The target was an acyltransferase from Bacillota, or possibly one domain of it. Its binding site spanned helices, strands and loops, with exposed hydrophobic side chains bordered by charged ones.

Target sequence: MGVVSKIIDRVARRNPIEYARKLGVKVGNECRFTGNPGWGSEPWLIQIGNHVLLSSDIKFITHDAATFLFRDTEAYKNVFKFAPIVIQDNCFIGMRATILPGVEIGLNSIVAAGSVVTRSVPPGEVWGDCPKTRII

Starting antibody Fv: VH: EVQLVQSGAEVKKPGESLKISCKGSGYDFTDYAIGWVRQMPGKGLEWMGMINIILSKIYYSEKFKVQVTISADKSISTAYLQWSSLKASDTAMYYCARLNKYQILSADYWGQGTLVTVSS VL: DIVMTQTPLSLSVTPGQPASISCRSSQSLEFSSNFNYLHWYLQKPGQSPQLLIYEASNRFSGVPDRFSGSGSGTDFTLKISRVEAEDVGVYYCMQSLQTPLTFGQGTKVEIK

Folding the sequences together gives this model.
Amino acid sequence: MGVVSKIIDRVARRNPIEYARKLGVKVGNECRFTGNPGWGSEPWLIQIGNHVLLSSDIKFITHDAATFLFRDTEAYKNVFKFAPIVIQDNCFIGMRATILPGVEIGLNSIVAAGSVVTRSVPPGEVWGDCPKTRII
Amino acid sequence: EVQLVQSGAEVKKPGESLKISCKGSGYDFTDYAIGWVRQMPGKGLEWMGMINIILSKIYYSEKFKVQVTISADKSISTAYLQWSSLKASDTAMYYCARLNKYQILSADYWGQGTLVTVSS
Amino acid sequence: DIVMTQTPLSLSVTPGQPASISCRSSQSLEFSSNFNYLHWYLQKPGQSPQLLIYEASNRFSGVPDRFSGSGSGTDFTLKISRVEAEDVGVYYCMQSLQTPLTFGQGTKVEIK
């Protein structure tokens, strides 16, 4: 990859929403990204609703190569090689959060900074590390 | 108008190399992935793999992973499918298709196809 | 790999009559009840495939309204309300949830 290509990538990343859409992430309206999230290898599996705030250093994981090594065990036989991630409308994702494959974050939810979201968050909840707590 | 124009038909012998092309026009080539689909004579469609142009990431079907190479040249809006050593069983029609990430990878426009015939 | 199974594999239809094609996936293609990773294509004789329906139920630009798609989860249906001569060809469903992307075997539609 040449110097010109690296400069073009840097300019495109100045608008993180436009960059995400260019990679294939479906992003709704009235969103705010305060940084460039790590979208992973399968950005077409990630869908962000309307009025979603993504803080800095968010990571999305749409597949887990480690599950290949453990898929024959009972604990991992239902773990998908690839799974979508959906963030519904009116959600706030705190800085440095990690969202695992197959997670849906329900309407009007908050994910605390630094959290690892390992399972779907029902609407109106605040997700911390563990266990999650319903606010409403 | 969105168009995908593929290189012309090929007649080859087993063991020869081949690189076929798919040139996109009428859209921003980097905004879409390009997939390759094989259709053996009288048979259905088989997805071979795709290339995400922006990420330069290539996804192969396991069946084709060691048999073909997928690549692209952004500067000329062209994707490629390449064999280092053709077999008679590679005789087929090969399509490229634009994979629309806004429609969760629907293949919305297709090339005209490249017929590859491999015989002694 | 996700296996896509179409029924019937062949369909002979009197012009003007309806046709229905079923596609079943080996695992759910639905996520969040709103997203179906399923698309339909038609390959007319001697032509490249063309997109008919994306995301299970949305007609692609220029596709006549006699074509409709429905279904969710593992079971999907393409319907043609009145088959015309130009509708002959092989119809394929395709899933885009996981790589490798996979097609059904195809359903050949003919006029009798």
């Amino acid at each position: 990859m040449g110097v010109v290509s690296k400069i073009i990538d840097r300019v495109a990343r100045r608008n993180p929403i436009e960059y995400a859409r260019k990679l294939g992430v479906k992003v709704g309206n009235e969103c705010r990204f305060t940084g460039n999230p790590g979208w992973g290898s399968e950005p077409w599996l990630i869908q962000i609703g309307n009025h979603v705030l993504l803080s800095s250093d968010i990571k999305f994981i749409t597949h887990d190569a480690a599950t290949f090594l453990f898929r024959d065990t009972e604990a991992y036989k239902n773990v998908f090689k690839f799974a979508p991630i959906v963030i519904q409308d009116n959600c706030f994702i705190g800085m440095r959060a990690t969202i695992l494959p197959g997670v849906e974050i329900g309407l009007n939810s908050i994910v605390a900074a630094g959290s690892v979201v390992t399972r779907s968050v029902p609407p109106g909840e605040v997700w911390g590390d563990c266990p999650k707590t319903r606010i409403i | 108008e969105v168009q995908l124009v593929q290189s012309g038909a090929e007649v080859k012998k087993p063991g020869e190399s081949l690189k076929i092309s798919c040139k996109g026009s009428g859209y921003d080539f980097t905004d879409y992935a390009i997939g390759w689909v094989r259709q053996m004579p009288g048979k259905g469609l088989e997805w071979m793999g795709m290339i995400n142009i922006i990420l330069s990431k290539i996804y192969y079907s396991e069946k084709f992973k060691v048999q073909v190479t997928i690549s692209a040249d952004k500067s000329i809006s062209t994707a490629y499918l390449q064999w280092s050593s053709l077999k008679a069983s590679d005789t087929a029609m090969y399509y490229c298709a634009r994979l629309n990430k806004y429609q969760i990878l629907s293949a919305d426009y297709w090339g005209q196809g490249t017929l590859v015939t491999v015989s002694s | 790999d996700i296996v896509m199974t179409q029924t019937p594999l062949s369909l002979s239809v009197t012009p003007g009559q309806p046709a229905s094609i079923s596609c079943r996936s080996s695992q759910s293609l639905e996520f969040s009840s709103n997203f179906n990773y399923l698309h339909w294509y038609l390959q007319k004789p001697g032509q490249s495939p063309q997109l008919l329906i994306y995301e299970a139920s949305n007609r692609f630009s220029g596709v006549p309204d006699r074509f409709s798609g429905s279904g969710s989860g593992t079971d999907f249906t393409l319907k043609i309300s009145r088959v015309e001569a130009e509708d002959v060809g092989v119809y394929y469903c395709m899933q885009s949830l996981q790589t490798p992307l996979t097609f059904g075997q195809g359903t050949k539609v003919e006029i009798k």

All structures and binding effects were computed rather than measured. Numbering is sequential along each chain; binder residues are marked VH or VL, and unmarked residues belong to the target.

In the starting model, VH Asp28 and VH Asp31 formed salt bridges with Lys22, while other VH side chains covered Leu23 and Trp44. The VL loops lay mainly across the stretch from Phe82 to Val86. Each round was compared with the parent sequence, meaning the best design up to that point.

In round 1, when VH D31Q and VL E55Y were applied to the binder, predicted binding went down sharply. In the parent, VH Asp31 paired with Lys22 and VL Glu55 lay just within reach of Lys26; the variant could not be placed reliably on the target. Removing negative charge near both lysines was a plausible cause, although the two mutations were not separated.

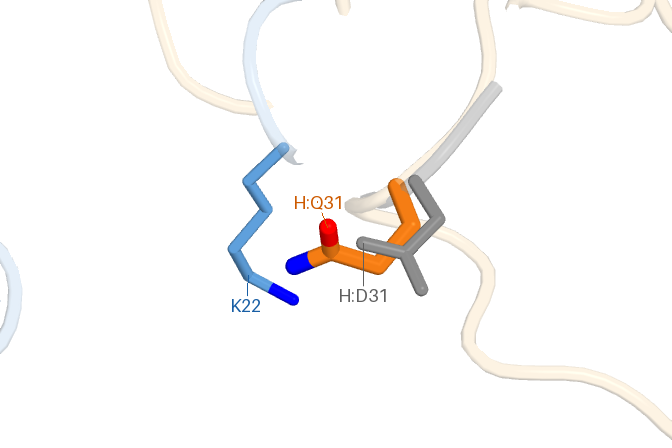
VH D31Q laid onto the parent's pose near Lys22, with the old side chain in gray, the new one in orange and the target residue in blue. Only one of the repeated predictions is pictured each time, with dashes for its possible hydrogen bonds; the discussion ignores those that don't recur across predictions.

In round 2, the complex carrying VH K101I and VH L105R appeared far less stable in the model than that of the parent sequence. VH Lys101 had hydrogen-bonded to the Lys22 backbone and rested along Lys22, Leu23 and Gly24, while VH Leu105 lay against Trp44. No dependable binding mode emerged for the variant, which had exchanged a charged side chain for a hydrophobic one and the reverse.

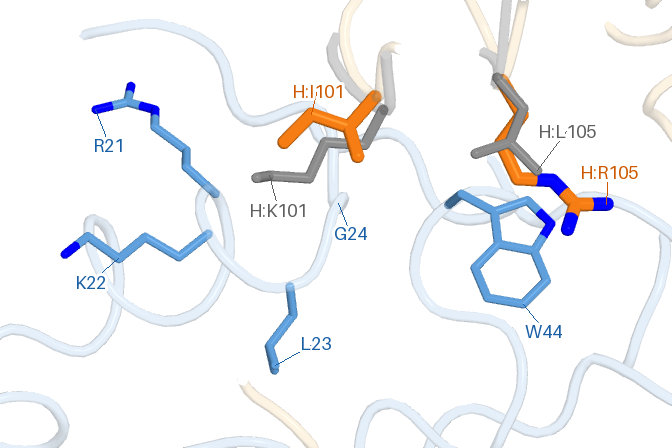
VH K101I and VH L105R with target residues Arg21 to Gly24 and Trp44.

Engineered into the parent sequence in round 3, the VL T99I mutation was predicted to tighten binding. This CDR-L3 position contacted Trp44 as threonine and Phe82 as isoleucine, and elsewhere VH Lys101 lost its packing against Lys22. A larger, wholly nonpolar side chain probably suited the phenyl ring. The variant became the parent sequence.

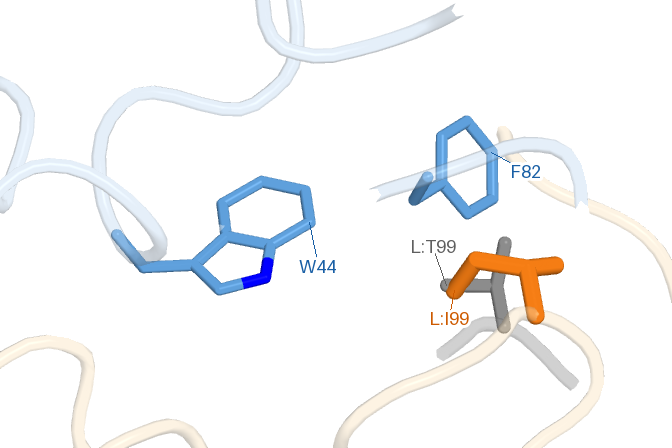
VL T99I with target Trp44 and Phe82.

In comparison to this new parent, the round 4 binder carrying VH K101I and VH L105G showed a large loss of predicted affinity. The mutations removed the amine that bonded to the Lys22 backbone and the leucine side chain that met Trp44, and the variant's position on the target was uncertain. Glycine offers no side chain to cover an indole ring and may also have made CDR-H3 more flexible.

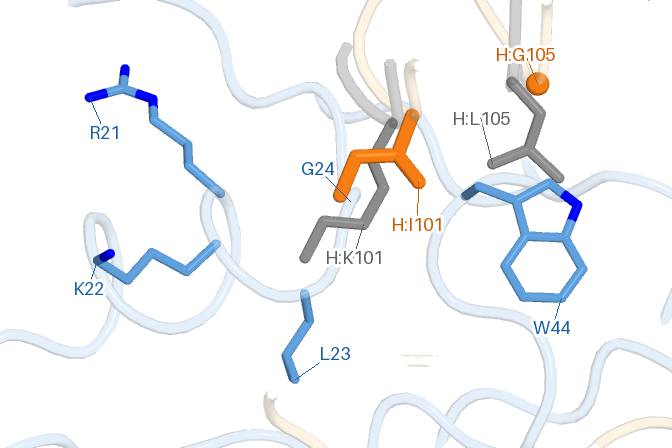
VH K101I and VH L105G with target residues Arg21 to Gly24 and Trp44.

In round 5, VH K101I alone had essentially no effect on predicted binding, and the parent sequence was kept. Isoleucine retained the Gly24 contact but not the Leu23 contact or the bond to the Lys22 backbone. VH Thr30 also lost a hydrogen bond to Lys22. However, VH Tyr102 took over the backbone bond and met Gly24, which may have compensated. This tolerance implicated the replacement of VH Leu105 in rounds 2 and 4, at least alongside VH K101I: neither arginine nor glycine would reproduce its compact hydrophobic fit against Trp44.

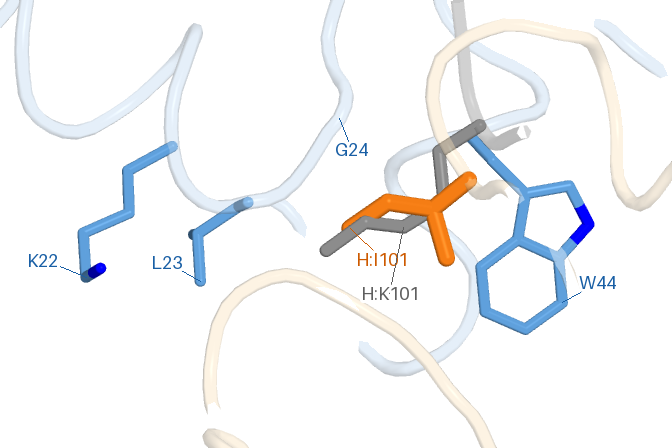
VH K101I with target Lys22, Leu23, Gly24 and Trp44.

When edited by VL Q98W in round 6, the binder was expected to bind the target much less strongly. VL Gln98 had both leaned on Phe82 and hydrogen-bonded to its backbone, whereas the tryptophan variant yielded no trustworthy arrangement of the complex. A rigid, bulky indole probably could not substitute for a slender amide so close to the target's main chain.

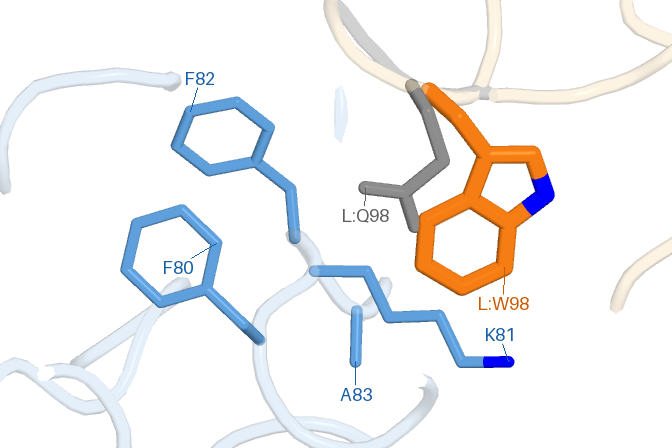
VL Q98W with target residues Phe80 to Ala83.

In round 7, with VH N52M applied, computed binding went down. VH Asn52 had only grazed Leu23 and Trp44. Methionine made fuller contact with Trp44, but the hydrogen bond from VH Thr30 to Lys22 disappeared. The longer side chain may have disturbed the neighboring loop enough to outweigh the added hydrophobic contact.

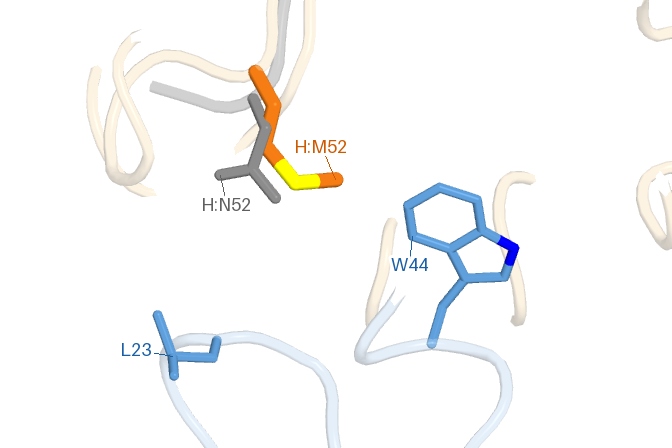
VH N52M with target Leu23 and Trp44.

Carrying VH I54F and VL L97V, the modelled complex of round 8 appeared less stable than the parent complex. VH Phe54 met Lys22 and Leu23 as isoleucine had, and VL Val97 stayed on Pro84. VL Phe31 and VL Ser32 even gained packing against Glu104. The contacts therefore did not explain the decline.

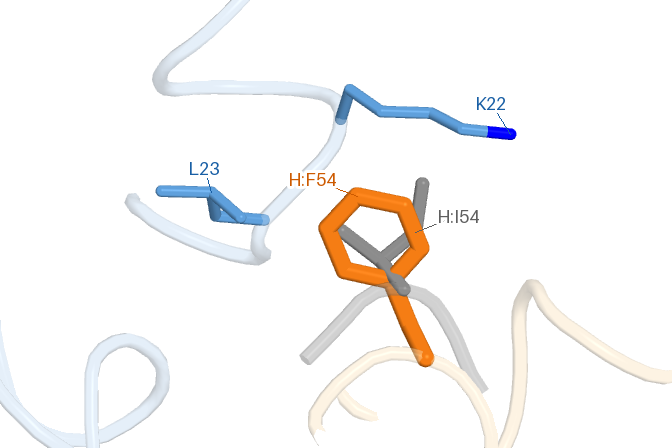
VH I54F with target Lys22 and Leu23.

Introduced into the parent sequence in round 9, VL Y37F and VL L97V loosened predicted binding. VL Phe37 preserved the tyrosine's contacts with Leu45 and Pro84, and VL Val97 remained against Pro84, while VH Thr30 lost its bond to Lys22. Because rounds 8 and 9 shared VL L97V, the shorter, beta-branched valine may have fitted the proline less well, but it was never tested alone.

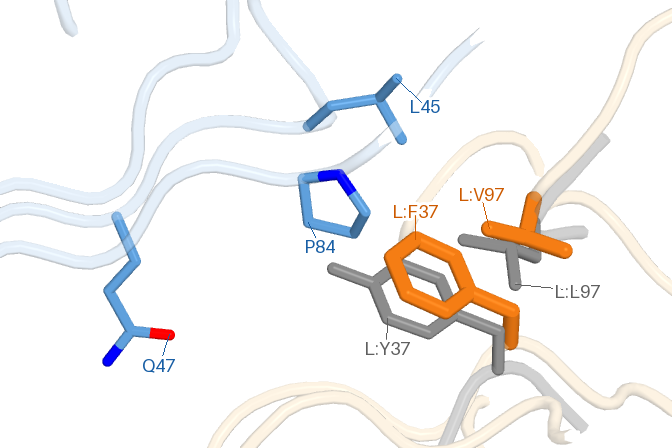
VL Y37F and VL L97V with target Leu45, Gln47 and Pro84.

Relative to the parent sequence, the round 10 binder carrying VH I104S and VL Y37F showed a large gain in predicted affinity. VH Ile104 had skimmed Lys26, Trp44 and Gln47, whereas serine only brushed Lys26; VL Phe37 again kept Leu45 and Pro84. Elsewhere, VL Asn34 settled against Gln47 and Val86 and hydrogen-bonded to Gln88. Contacts from VH Thr30 to Lys22, VH Leu55 to Leu23 and VH Lys57 to Ser41 were lost.

Trimming the two side chains may have let CDR-L1 sit closer to the target's strands, although neither mutation could be credited individually. Both were carried forward.

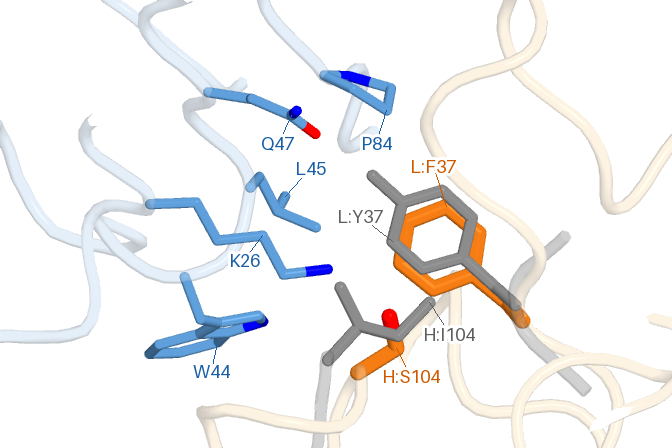
VL Y37F and VH I104S with target Lys26, Trp44, Leu45, Gln47 and Pro84.

In round 11, VL F35V was computed to be strongly unfavorable for binding. The phenylalanine had occupied a broad patch formed by Lys26, Leu45, Ile46, Gln47, Pro84 and Val86. Valine scarcely reached Lys26 and Gln47, and the adjacent VL Asn34 lost its hold on Gln47, Val86 and Gln88. The aromatic ring thus seemed both to fill the patch and to position its loop.

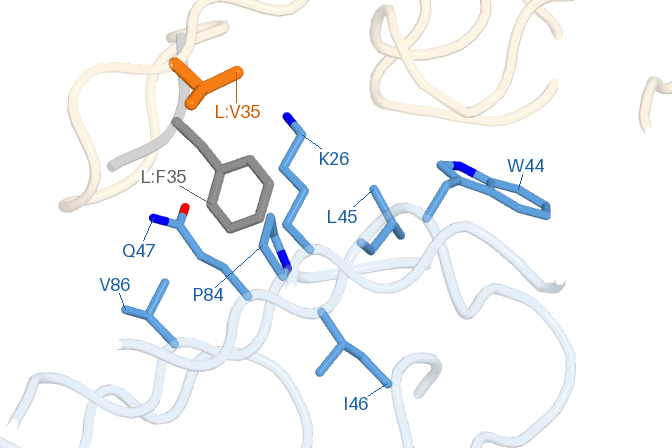
VL F35V with target Lys26, Trp44 to Gln47, Pro84 and Val86.

With VH D31W and VL L97T in round 12, the binder was predicted to bind less strongly. VH Trp31 exchanged the salt bridge to Lys22 for packing against Tyr19, Lys22 and Leu23, while VL Thr97 left Pro84 and only grazed Phe82. VH Leu55 and VH Tyr59 gained contacts, but VH Ile54 parted from Lys22, and VH Lys101 lost its backbone bond and its Gly24 contact. The new packing apparently did not repay the lost charge pair, the lost proline contact, or both.

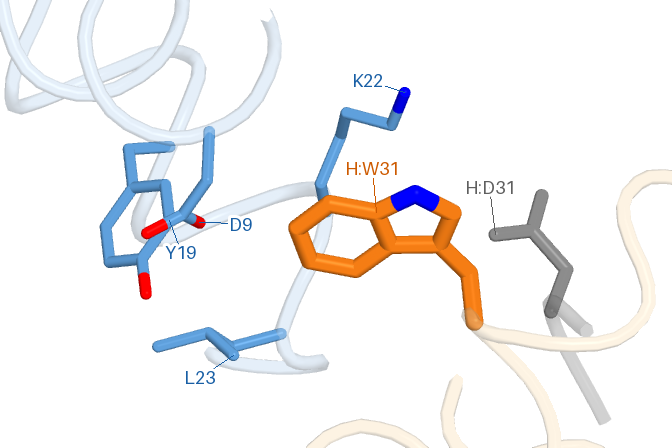
VH D31W with target Asp9, Tyr19, Lys22 and Leu23.

In round 13, when VH D31E and VL F35D were applied, modelled binding fell steeply. Despite keeping its charge, VH Glu31 made no consistent target contact, suggesting that the salt bridge to Lys22 depended on side-chain length. VL Asp35 formed a salt bridge with Lys26 but gave up the ring's broad packing, and VL Asn34 again lost its contacts. As in round 11, a small side chain seemed a poor replacement for the ring, though here either mutation could have contributed.

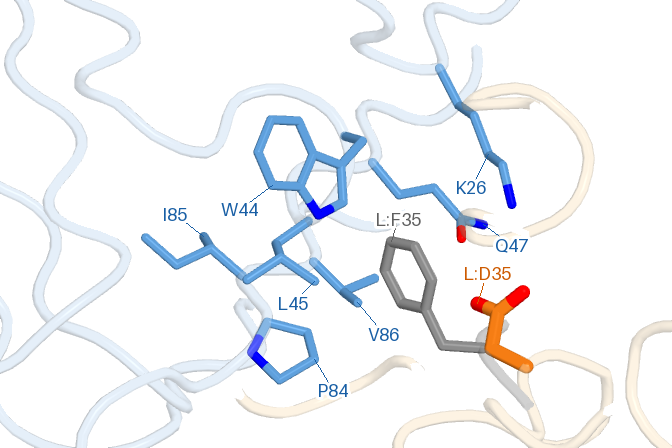
VL F35D with target Lys26, Trp44, Leu45, Gln47 and Pro84 to Val86.

Carrying VH Y102Q, the predicted complex of round 14 appeared more stable than the parent complex. Tyrosine had hydrogen-bonded to the Arg21 backbone. Glutamine kept that bond, added others to the Gly24 and Val25 backbone, and lay against Lys26. VH Thr30 regained its bond to Lys22, VH Asn52 bonded to the Leu23 backbone, and VH Leu55 shifted from Pro43 to Leu23. A flexible amide able to donate and accept hydrogen bonds probably matched this exposed main chain better than a phenol did, and the mutation was retained.

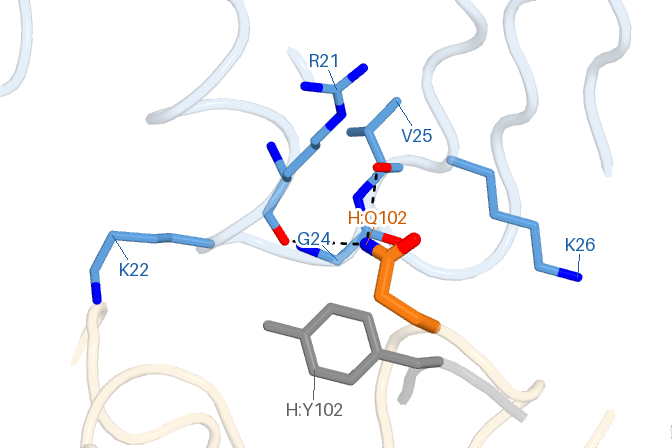
VH Y102Q with target Arg21, Lys22, Gly24, Val25 and Lys26.

The best design overall combined VH Y102Q, VH I104S, VL Y37F and VL T99I. Its interface was modelled with confidence, and its predicted binding was far better than that of the starting Fv.

Final sequence: VH: EVQLVQSGAEVKKPGESLKISCKGSGYDFTDYAIGWVRQMPGKGLEWMGMINIILSKIYYSEKFKVQVTISADKSISTAYLQWSSLKASDTAMYYCARLNKQQSLSADYWGQGTLVTVSS VL: DIVMTQTPLSLSVTPGQPASISCRSSQSLEFSSNFNFLHWYLQKPGQSPQLLIYEASNRFSGVPDRFSGSGSGTDFTLKISRVEAEDVGVYYCMQSLQIPLTFGQGTKVEIK

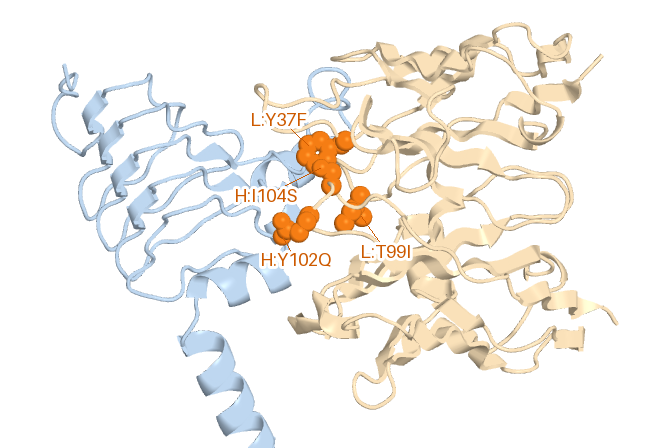
The whole final complex, with the target in pale blue, the binder in pale orange and the side chains that differ from the start as orange spheres.

Taken together, the predictions favored hydrophobic side chains over the target's nonpolar surface: an aromatic ring at VL 35 on the patch around Leu45 and Val86, leucine at VH 105 on Trp44, isoleucine at VL 99 on Phe82, and probably leucine at VL 97 on Pro84. Serine at VH 104 and phenylalanine at VL 37 were favored as a pair. Where the target exposed backbone or charge, the models generally preferred polar partners: glutamine at VH 102 and VL 98, asparagine at VH 52 and, less certainly, aspartate at VH 31 opposite Lys22. VH 101 accepted either lysine or isoleucine. The predictions argued against shrinking VL Phe35, placing arginine or glycine at VH 105, and replacing the amides at VL 98 or VH 52 with larger hydrophobic side chains.